A helical minibinder against a DksA C4-type domain

The surface this binder covers on its target, a DksA C4-type domain-containing protein from Odoribacter splanchnicus, is a largely helical patch of aliphatic and aromatic side chains with acidic groups alongside. The 83-residue binder lays its fourth helix across the patch, with its first helix at one edge. All structures and outcomes here reflect how a prediction model sees the interface, and none is a laboratory measurement.

Target sequence: MNGKICALDEFKEFLKQLVESGRLEGTELGVAKLVLGKGYGVLSPEQMKVFDRMIDTNVIENCQRCGVPIPWEEMFIAIDNGGYCCYCQHMMEKIEKE

Starting binder: SRLREEIEETLRDMLAAVTEPTTRRQLEEKIRRIRRALREGASPEVFEEFIREMREFVENHSFSPIFKVFADELIKLLFEIMN

In silico complex, binder last:
């Protein structure tokens, strides 16, 4: 039971963060906005290919340090920090200060 | 009724996310069985089996991230309809 952690809601928040960050341009940006506004099912087959590739190239499945899967709610932070979950990012920052 | 509408929307989105013909046919058969179970008011045990089947289906295939998101949503909704 997923409780309060709903994969679809967290995925949409990630997509919104990606759109707002300015990392997307052109067709990818337009398709992402369309999914946020009207849903995945309104995309044409070609738009779905663009969307799926955009997600594949932007997500990081596993933390580069510890290997645990990165949840959607941490995904934008992970792409911004080079591929680390929040725990490993914190540990690396702590070591660097020492 | 709202729950059934959400399930149907999720099923449509899942099917839209799959293009490989063999996998698409397998998904279509699973969807038909789910729709029948909803129509006929199947027991919770039937929906528990669909959840198990869907998890196995996802595990044994290389699905896109968006399909996996919808599959997780479907599983959540099937748990809710059992209760």
């Amino acid at each position: 039971m997923n409780g309060k952690i709903c994969a679809l809601d967290e995925f949409k928040e990630f997509l919104k963060q990606l759109v707002e960050s300015g990392r997307l341009e052109g067709t990818e940006l337009g398709v992402a906005k369309l999914v946020l506004g009207k849903g995945y099912g309104v995309l044409s087959p070609e738009q779905m290919k663009v969307f799926d590739r955009m997600i594949d190239t932007n997500v990081i499945e596993n933390c580069q340090r510890c290997g645990v899967p990165i949840p959607w709610e941490e995904m934008f932070i992970a792409i911004d920090n080079g591929g680390y979950c929040c725990y490993c990012q914190h540990m690396m920052e702590k070591i660097e200060k020492e | 009724s709202r729950l059934r509408e959400e399930i149907e929307e999720t099923l449509r989105d899942m099917l839209a996310a799959v293009t490989e013909p063999t996998t698409r046919r397998q998904l279509e058969e699973k969807i038909r069985r789910i729709r029948r179970a909803l129509r006929e008011g199947a027991s919770p045990e039937v929906f528990e089996e669909f959840i198990r089947e869907m998890r196995e289906f996802v595990e044994n295939h290389s699905f896109s991230p968006i399909f996996k998101v919808f599959a997780d949503e479907l599983i959540k909704l099937l748990f809710e309809i059992m209760n």

At the outset, binder residues P65, I66, V69 and F70 face the target's L8, F11, Y40, F51, I55 and W72. Binder D72, E73 and K76 follow target residues 6 to 8, while D13, A16 and A17 meet the target's Y40, G41 and M48. Each mutant carries swaps in the binder and is compared with the working design, the best one so far.

1. Our model suggests that I66T with D72Y hinders recognition of the target. Threonine at 66 hydrogen-bonds to the target's D52 but gives up F11, and the new tyrosine finds no steady partner. The binder shifts, loosening contacts with target L8 and W72. Lost nonpolar packing is a plausible cause, though the two swaps cannot be separated.

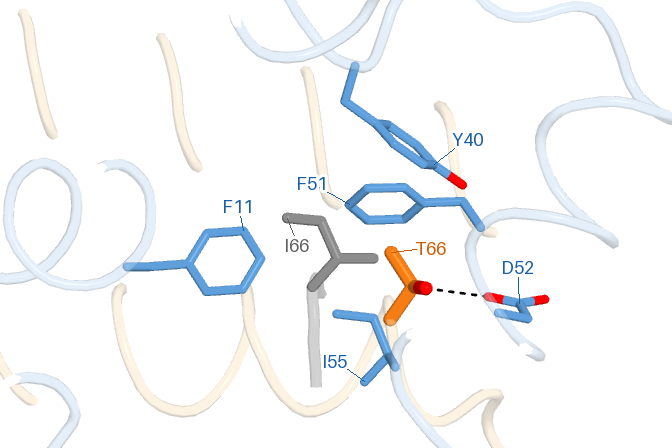
I66T beside target F11, Y40, F51, D52 and I55, with the old side chain gray, the new one orange and target residues blue. These views use one predicted model apiece and draw its polar contacts as dashes; the text goes by what most predictions agree on, which may be fewer bonds.

2. The V69Y, F70R mutant is predicted to bind far less tightly than the working design. The original pair covers the target's L8, F11, Y40 and W72, whereas the mutant cannot be placed with confidence. Added bulk and charge probably suit this hydrophobic patch poorly.

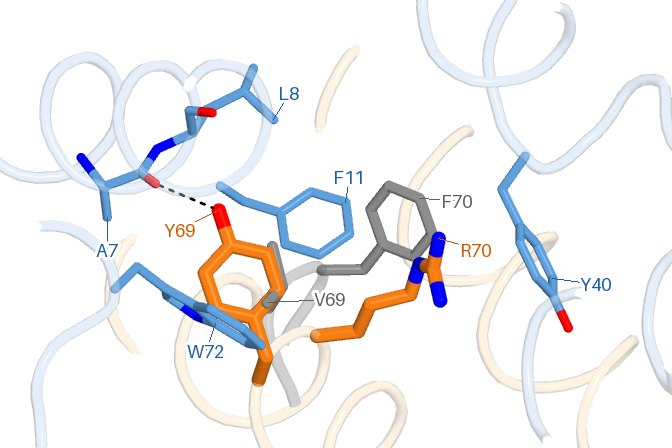
V69Y and F70R with target A7, L8, F11, Y40 and W72.

3. Per the model, D72E probably leaves recognition intact. The aspartate rests against the target's A7 and the longer glutamate only grazes it, suggesting that this contact matters little. The starting design stays.

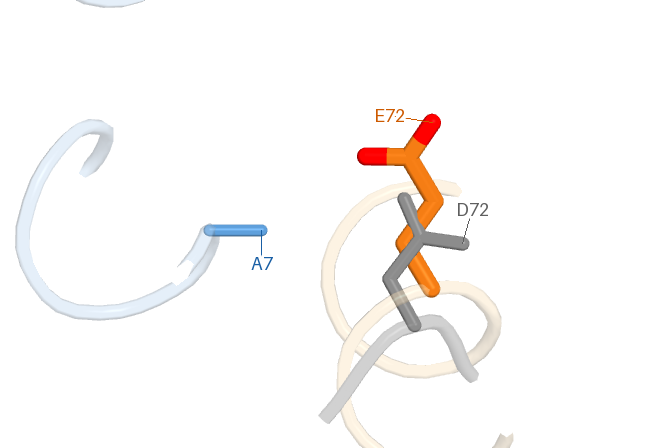
D72E beside target A7.

4. What P65I produces is tighter predicted binding. Proline touches the target's I55 and W72; isoleucine keeps both and also reaches D56, V59 and E61. The branched hydrocarbon seems to fill space that the compact ring leaves open. This mutant becomes the working design.

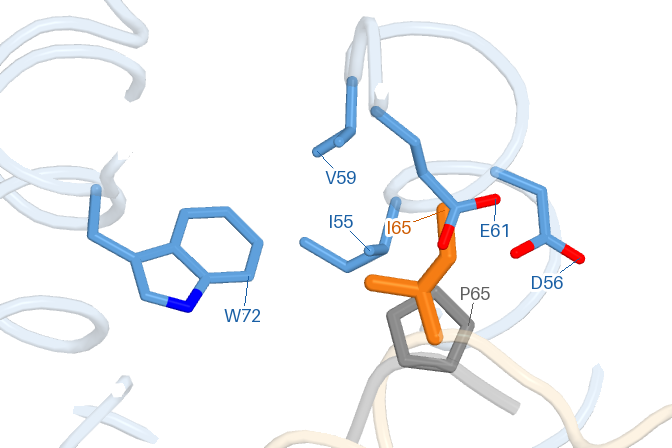
P65I among target I55, D56, V59, E61 and W72.

5. The model suggests that I65V with I66L weakens recognition. The shorter valine stops packing against the target's D56, although its backbone hydrogen-bonds there. Leucine keeps the same target partners, F11, Y40 and F51. Either reduced reach at 65 or altered branching at 66 could be responsible.

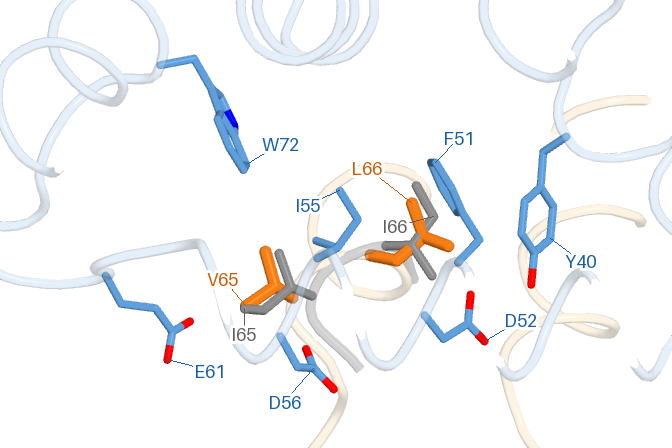
I65V and I66L with target Y40, F51, D52, I55, D56, E61 and W72.

6. With D72E and E73Q, the complex is predicted to be about as tight as before. Glutamate at 72 just brushes the target's A7. Glutamine at 73 loses the hydrogen bond to target L8's backbone but packs against C6 and L8. The working design is unchanged.

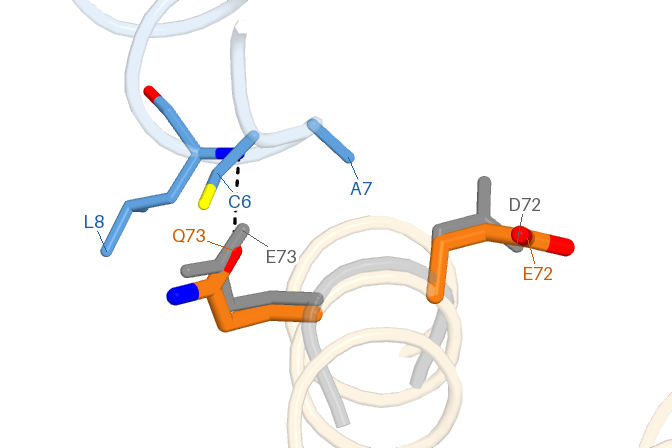
E73Q and D72E beside target C6, A7 and L8.

7. Per the model, I65T with D72P probably impairs recognition severely. Threonine retains only the target's W72 from isoleucine's broad footprint, and the salt bridge from binder K68 to target E61 disappears. Position 72 has no steady contact either way, but proline in mid-helix may distort the backbone, so both swaps are suspects.

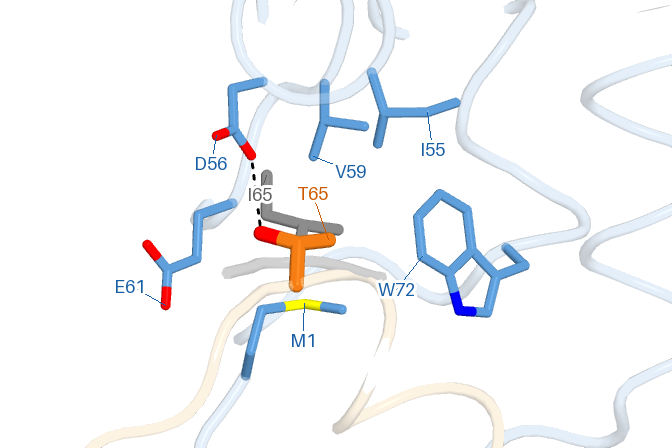
I65T with target M1, I55, D56, V59, E61 and W72.

8. E73Q with F79R yields essentially unaltered predicted binding. Glutamine stays against the target's L8 without the backbone hydrogen bond, and arginine gives up phenylalanine's contact with target M1. Neither loss seems costly, but the mutant is not kept.

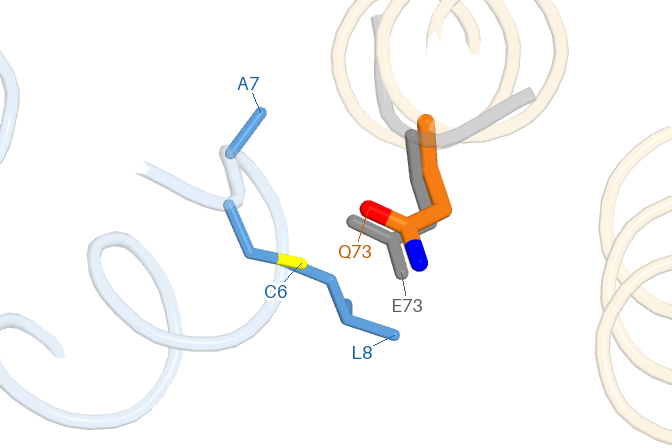
E73Q beside target C6, A7 and L8.

9. Our model suggests that D13K greatly hinders recognition. Aspartate, on the first helix, packs against the target's Y40 and accepts a hydrogen bond from the backbone of G41. Lysine scarcely reaches Y40 and cannot accept that bond. Its positive charge may be unwelcome beside a backbone NH, a partner better suited to an acid.

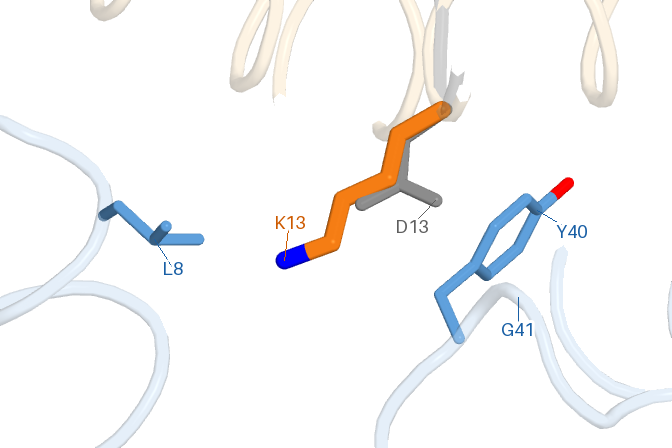
D13K with target L8, Y40 and G41.

10. The F70E, D72N mutant is expected to bind much less tightly than the working design. Phenylalanine lies against the target's L8 and Y40, while glutamate hardly meets L8, and asparagine only skims target A7. Farther off, binder I65 and K68 lose target E61. Replacing a ring with a charge on nonpolar surface is the likelier cause, though it is not tested alone.

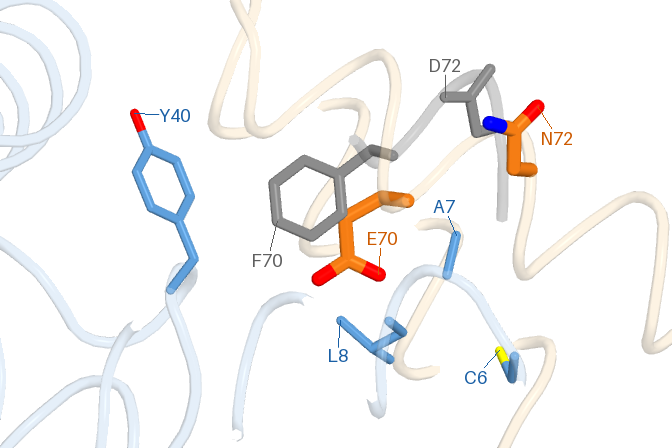
F70E and D72N with target C6, A7, L8 and Y40.

11. Per the model, D13L with F79M probably leaves recognition intact, and the working design stands. Leucine only brushes the target's Y40 and G41, and methionine lets go of target M1. The hydrogen bond to G41 thus looks dispensable here, which points to lysine's charge or length as the trouble in mutant 9.

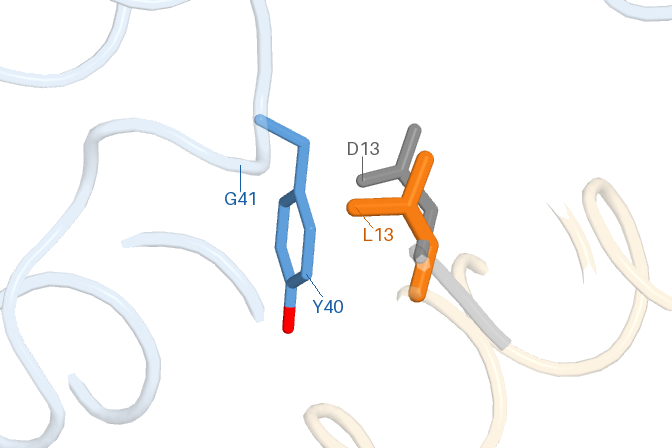
D13L beside target Y40 and G41.

12. What I66V and F79V produce together is tighter predicted binding. Valine at 66 trades the target's F11 for D52 and I55 while keeping Y40 and F51. Valine at 79 leaves target M1, and the backbone of binder I65 hydrogen-bonds to target D56. That bond also appears in mutants that do not improve, so the contacts give no clear explanation. Both swaps enter the working design.

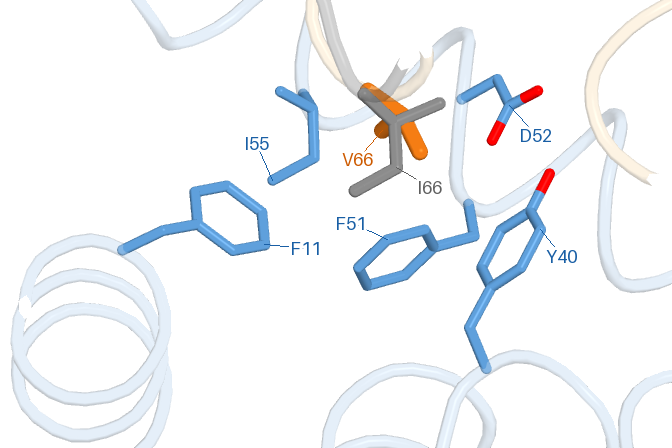
I66V among target F11, Y40, F51, D52 and I55.

13. The model suggests that S64K with I65T hinders recognition. Serine, in the loop before the fourth helix, has only glancing contacts; lysine forms a salt bridge with the target's D52 and a hydrogen bond with Y40. Threonine, however, loses target D56, V59 and E61, and binder A16 leaves target M48. The polar gains apparently fail to repay the lost packing.

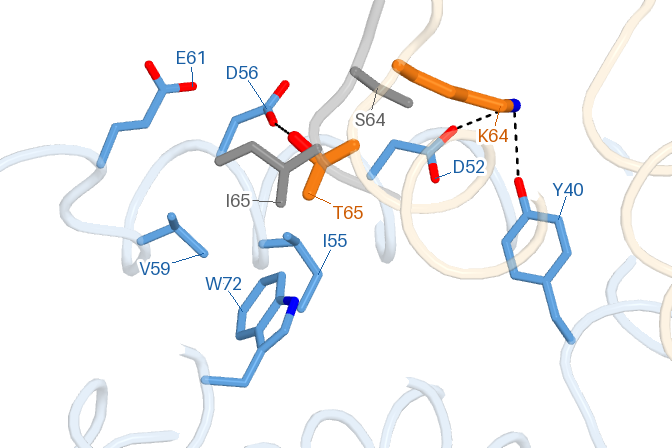
I65T and S64K with target Y40, D52, I55, D56, V59, E61 and W72.

14. The E73Q mutant is predicted to bind about as tightly as the working design, which is retained. Glutamine loses the target's C6 but keeps L8 and hydrogen-bonds to the backbone of both A7 and L8. A neutral amide appears to serve as well as the acid.

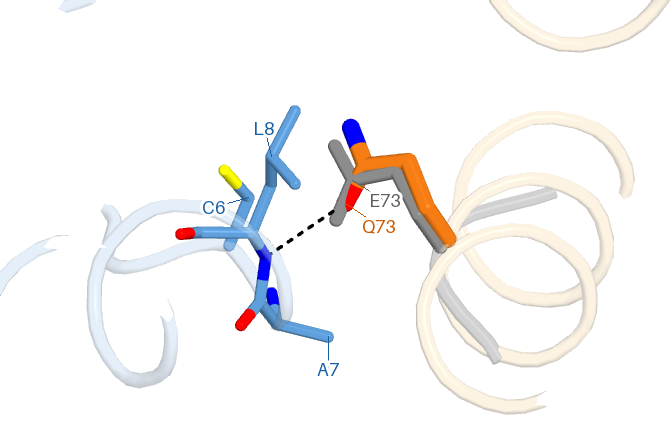
E73Q beside target C6, A7 and L8.

15. Per the model, D13A with E73L probably impairs recognition. Alanine still touches the target's Y40, though binder A17 no longer does. Leucine packs against target L8 but loses C6, and its side chain cannot hydrogen-bond to the backbone. Since glutamine is tolerated, position 73 may need a polar tip, but D13A could share the cost.

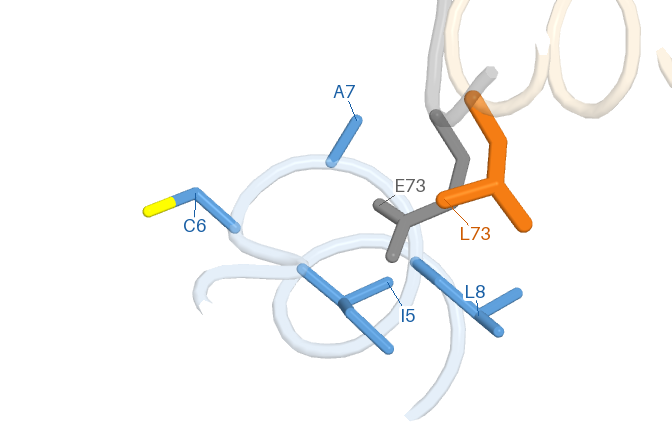
E73L with target I5, C6, A7 and L8.

16. K76G with E80A gives tighter predicted binding. Glycine surrenders lysine's packing on the target's C6 and its hydrogen bond to the I5 backbone. Alanine grazes target K4, where glutamate had no steady contact. Binder E73 gains a hydrogen bond to the backbone of target A7, so trimming these long side chains may let the helix settle better. Both are carried forward, with neither credited alone.

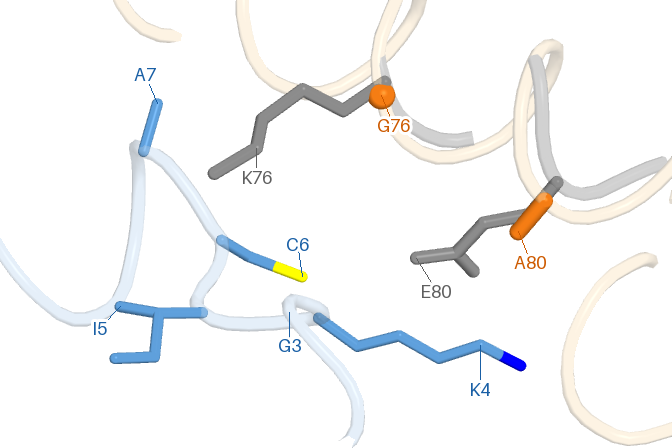
K76G and E80A with target G3, K4, I5, C6 and A7.

17. Our model suggests that K68L with V69I sharply hinders recognition. Leucine forfeits the salt bridge to the target's E61. Isoleucine keeps valine's target partners, L8, F11 and W72, yet binder E73 loses its hydrogen bonds to the backbone of target A7 and L8. The missing charge pair, crowding at 69, or both could explain the drop.

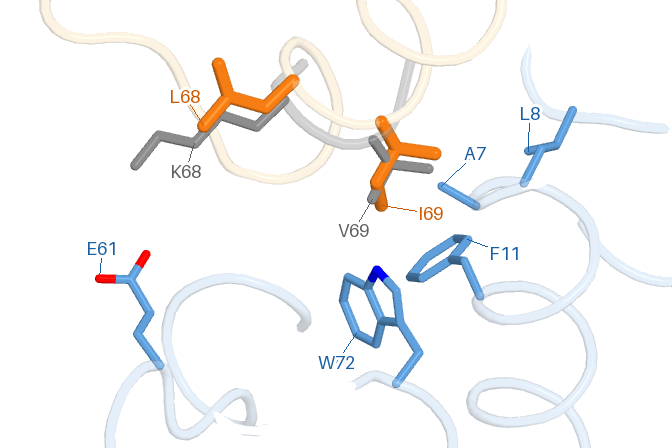
V69I and K68L with target A7, L8, F11, E61 and W72.

18. With E73Q on the current working design, the complex is expected to be about equally tight. Glutamine reproduces glutamate's packing on the target's L8 and its hydrogen bonds to the A7 and L8 backbone. Charge again seems unimportant here, and glutamate stays.

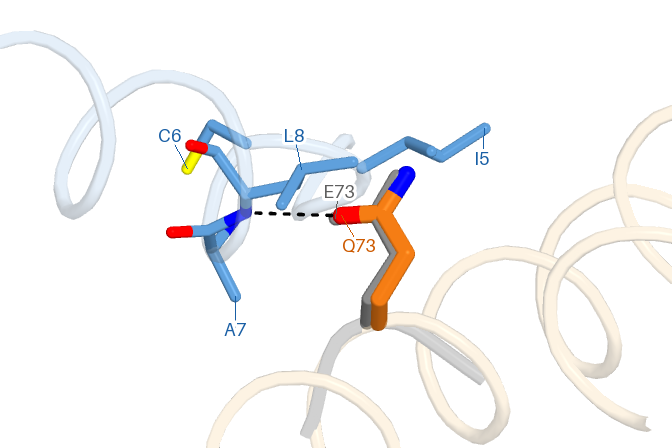
E73Q with target I5, C6, A7 and L8.

19. Per the model, V66I with E73Q probably leaves recognition intact, so neither is kept. Isoleucine regains the target's F11 and releases I55, while glutamine preserves the contacts at 73. As E73Q alone is neutral, valine and isoleucine look interchangeable at 66 in this setting, a caution against crediting I66V for mutant 12's gain.

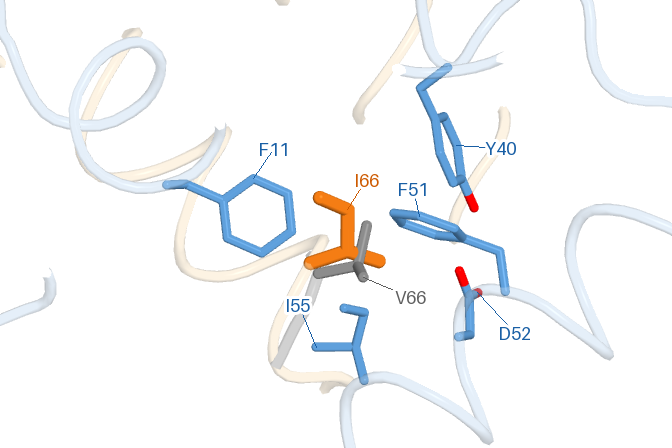
V66I among target F11, Y40, F51, D52 and I55.

The best design overall is mutant 16, which combines P65I, I66V, K76G, F79V and E80A. It is predicted to bind far better than the starting design, and its interface is modelled with confidence.

Final binder: SRLREEIEETLRDMLAAVTEPTTRRQLEEKIRRIRRALREGASPEVFEEFIREMREFVENHSFSIVFKVFADELIGLLVAIMN

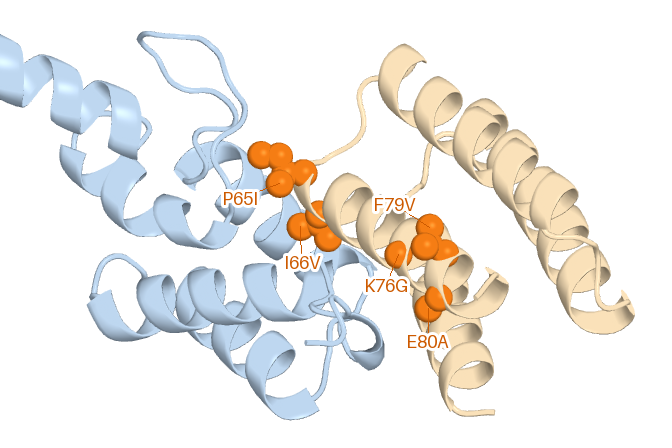
The whole final complex, with the target pale blue, the binder pale orange and side chains that differ from the start as orange spheres.

For this target, the predictions favor a closely fitted hydrophobic face on the binder's fourth helix. Isoleucine at 65, the only gain traced to a single swap, spans the target's I55, D56, V59, E61 and W72. Valine or isoleucine at 66 meets target Y40 and F51, valine at 69 sits against L8, F11 and W72, and phenylalanine at 70 covers L8 and Y40. Flanking this core, the model favors lysine at 68 opposite target E61, and glutamate or glutamine at 73 against the backbone of target A7 and L8. Small residues at 76 and 80 do well together, and 79 needs no target contact. On the first helix, alanines at 16 and 17 rest on target M48 and Y40, and position 13 accepts aspartate or leucine.

The predictions argue against lysine at 13 and, on the evidence of paired swaps, against threonine at 65 or 66, extra bulk at 69, charge at 70, proline at 72, and leucine at 68 or 73. In both mutants where a new polar contact to target D52 comes with lost core packing, predicted binding falls.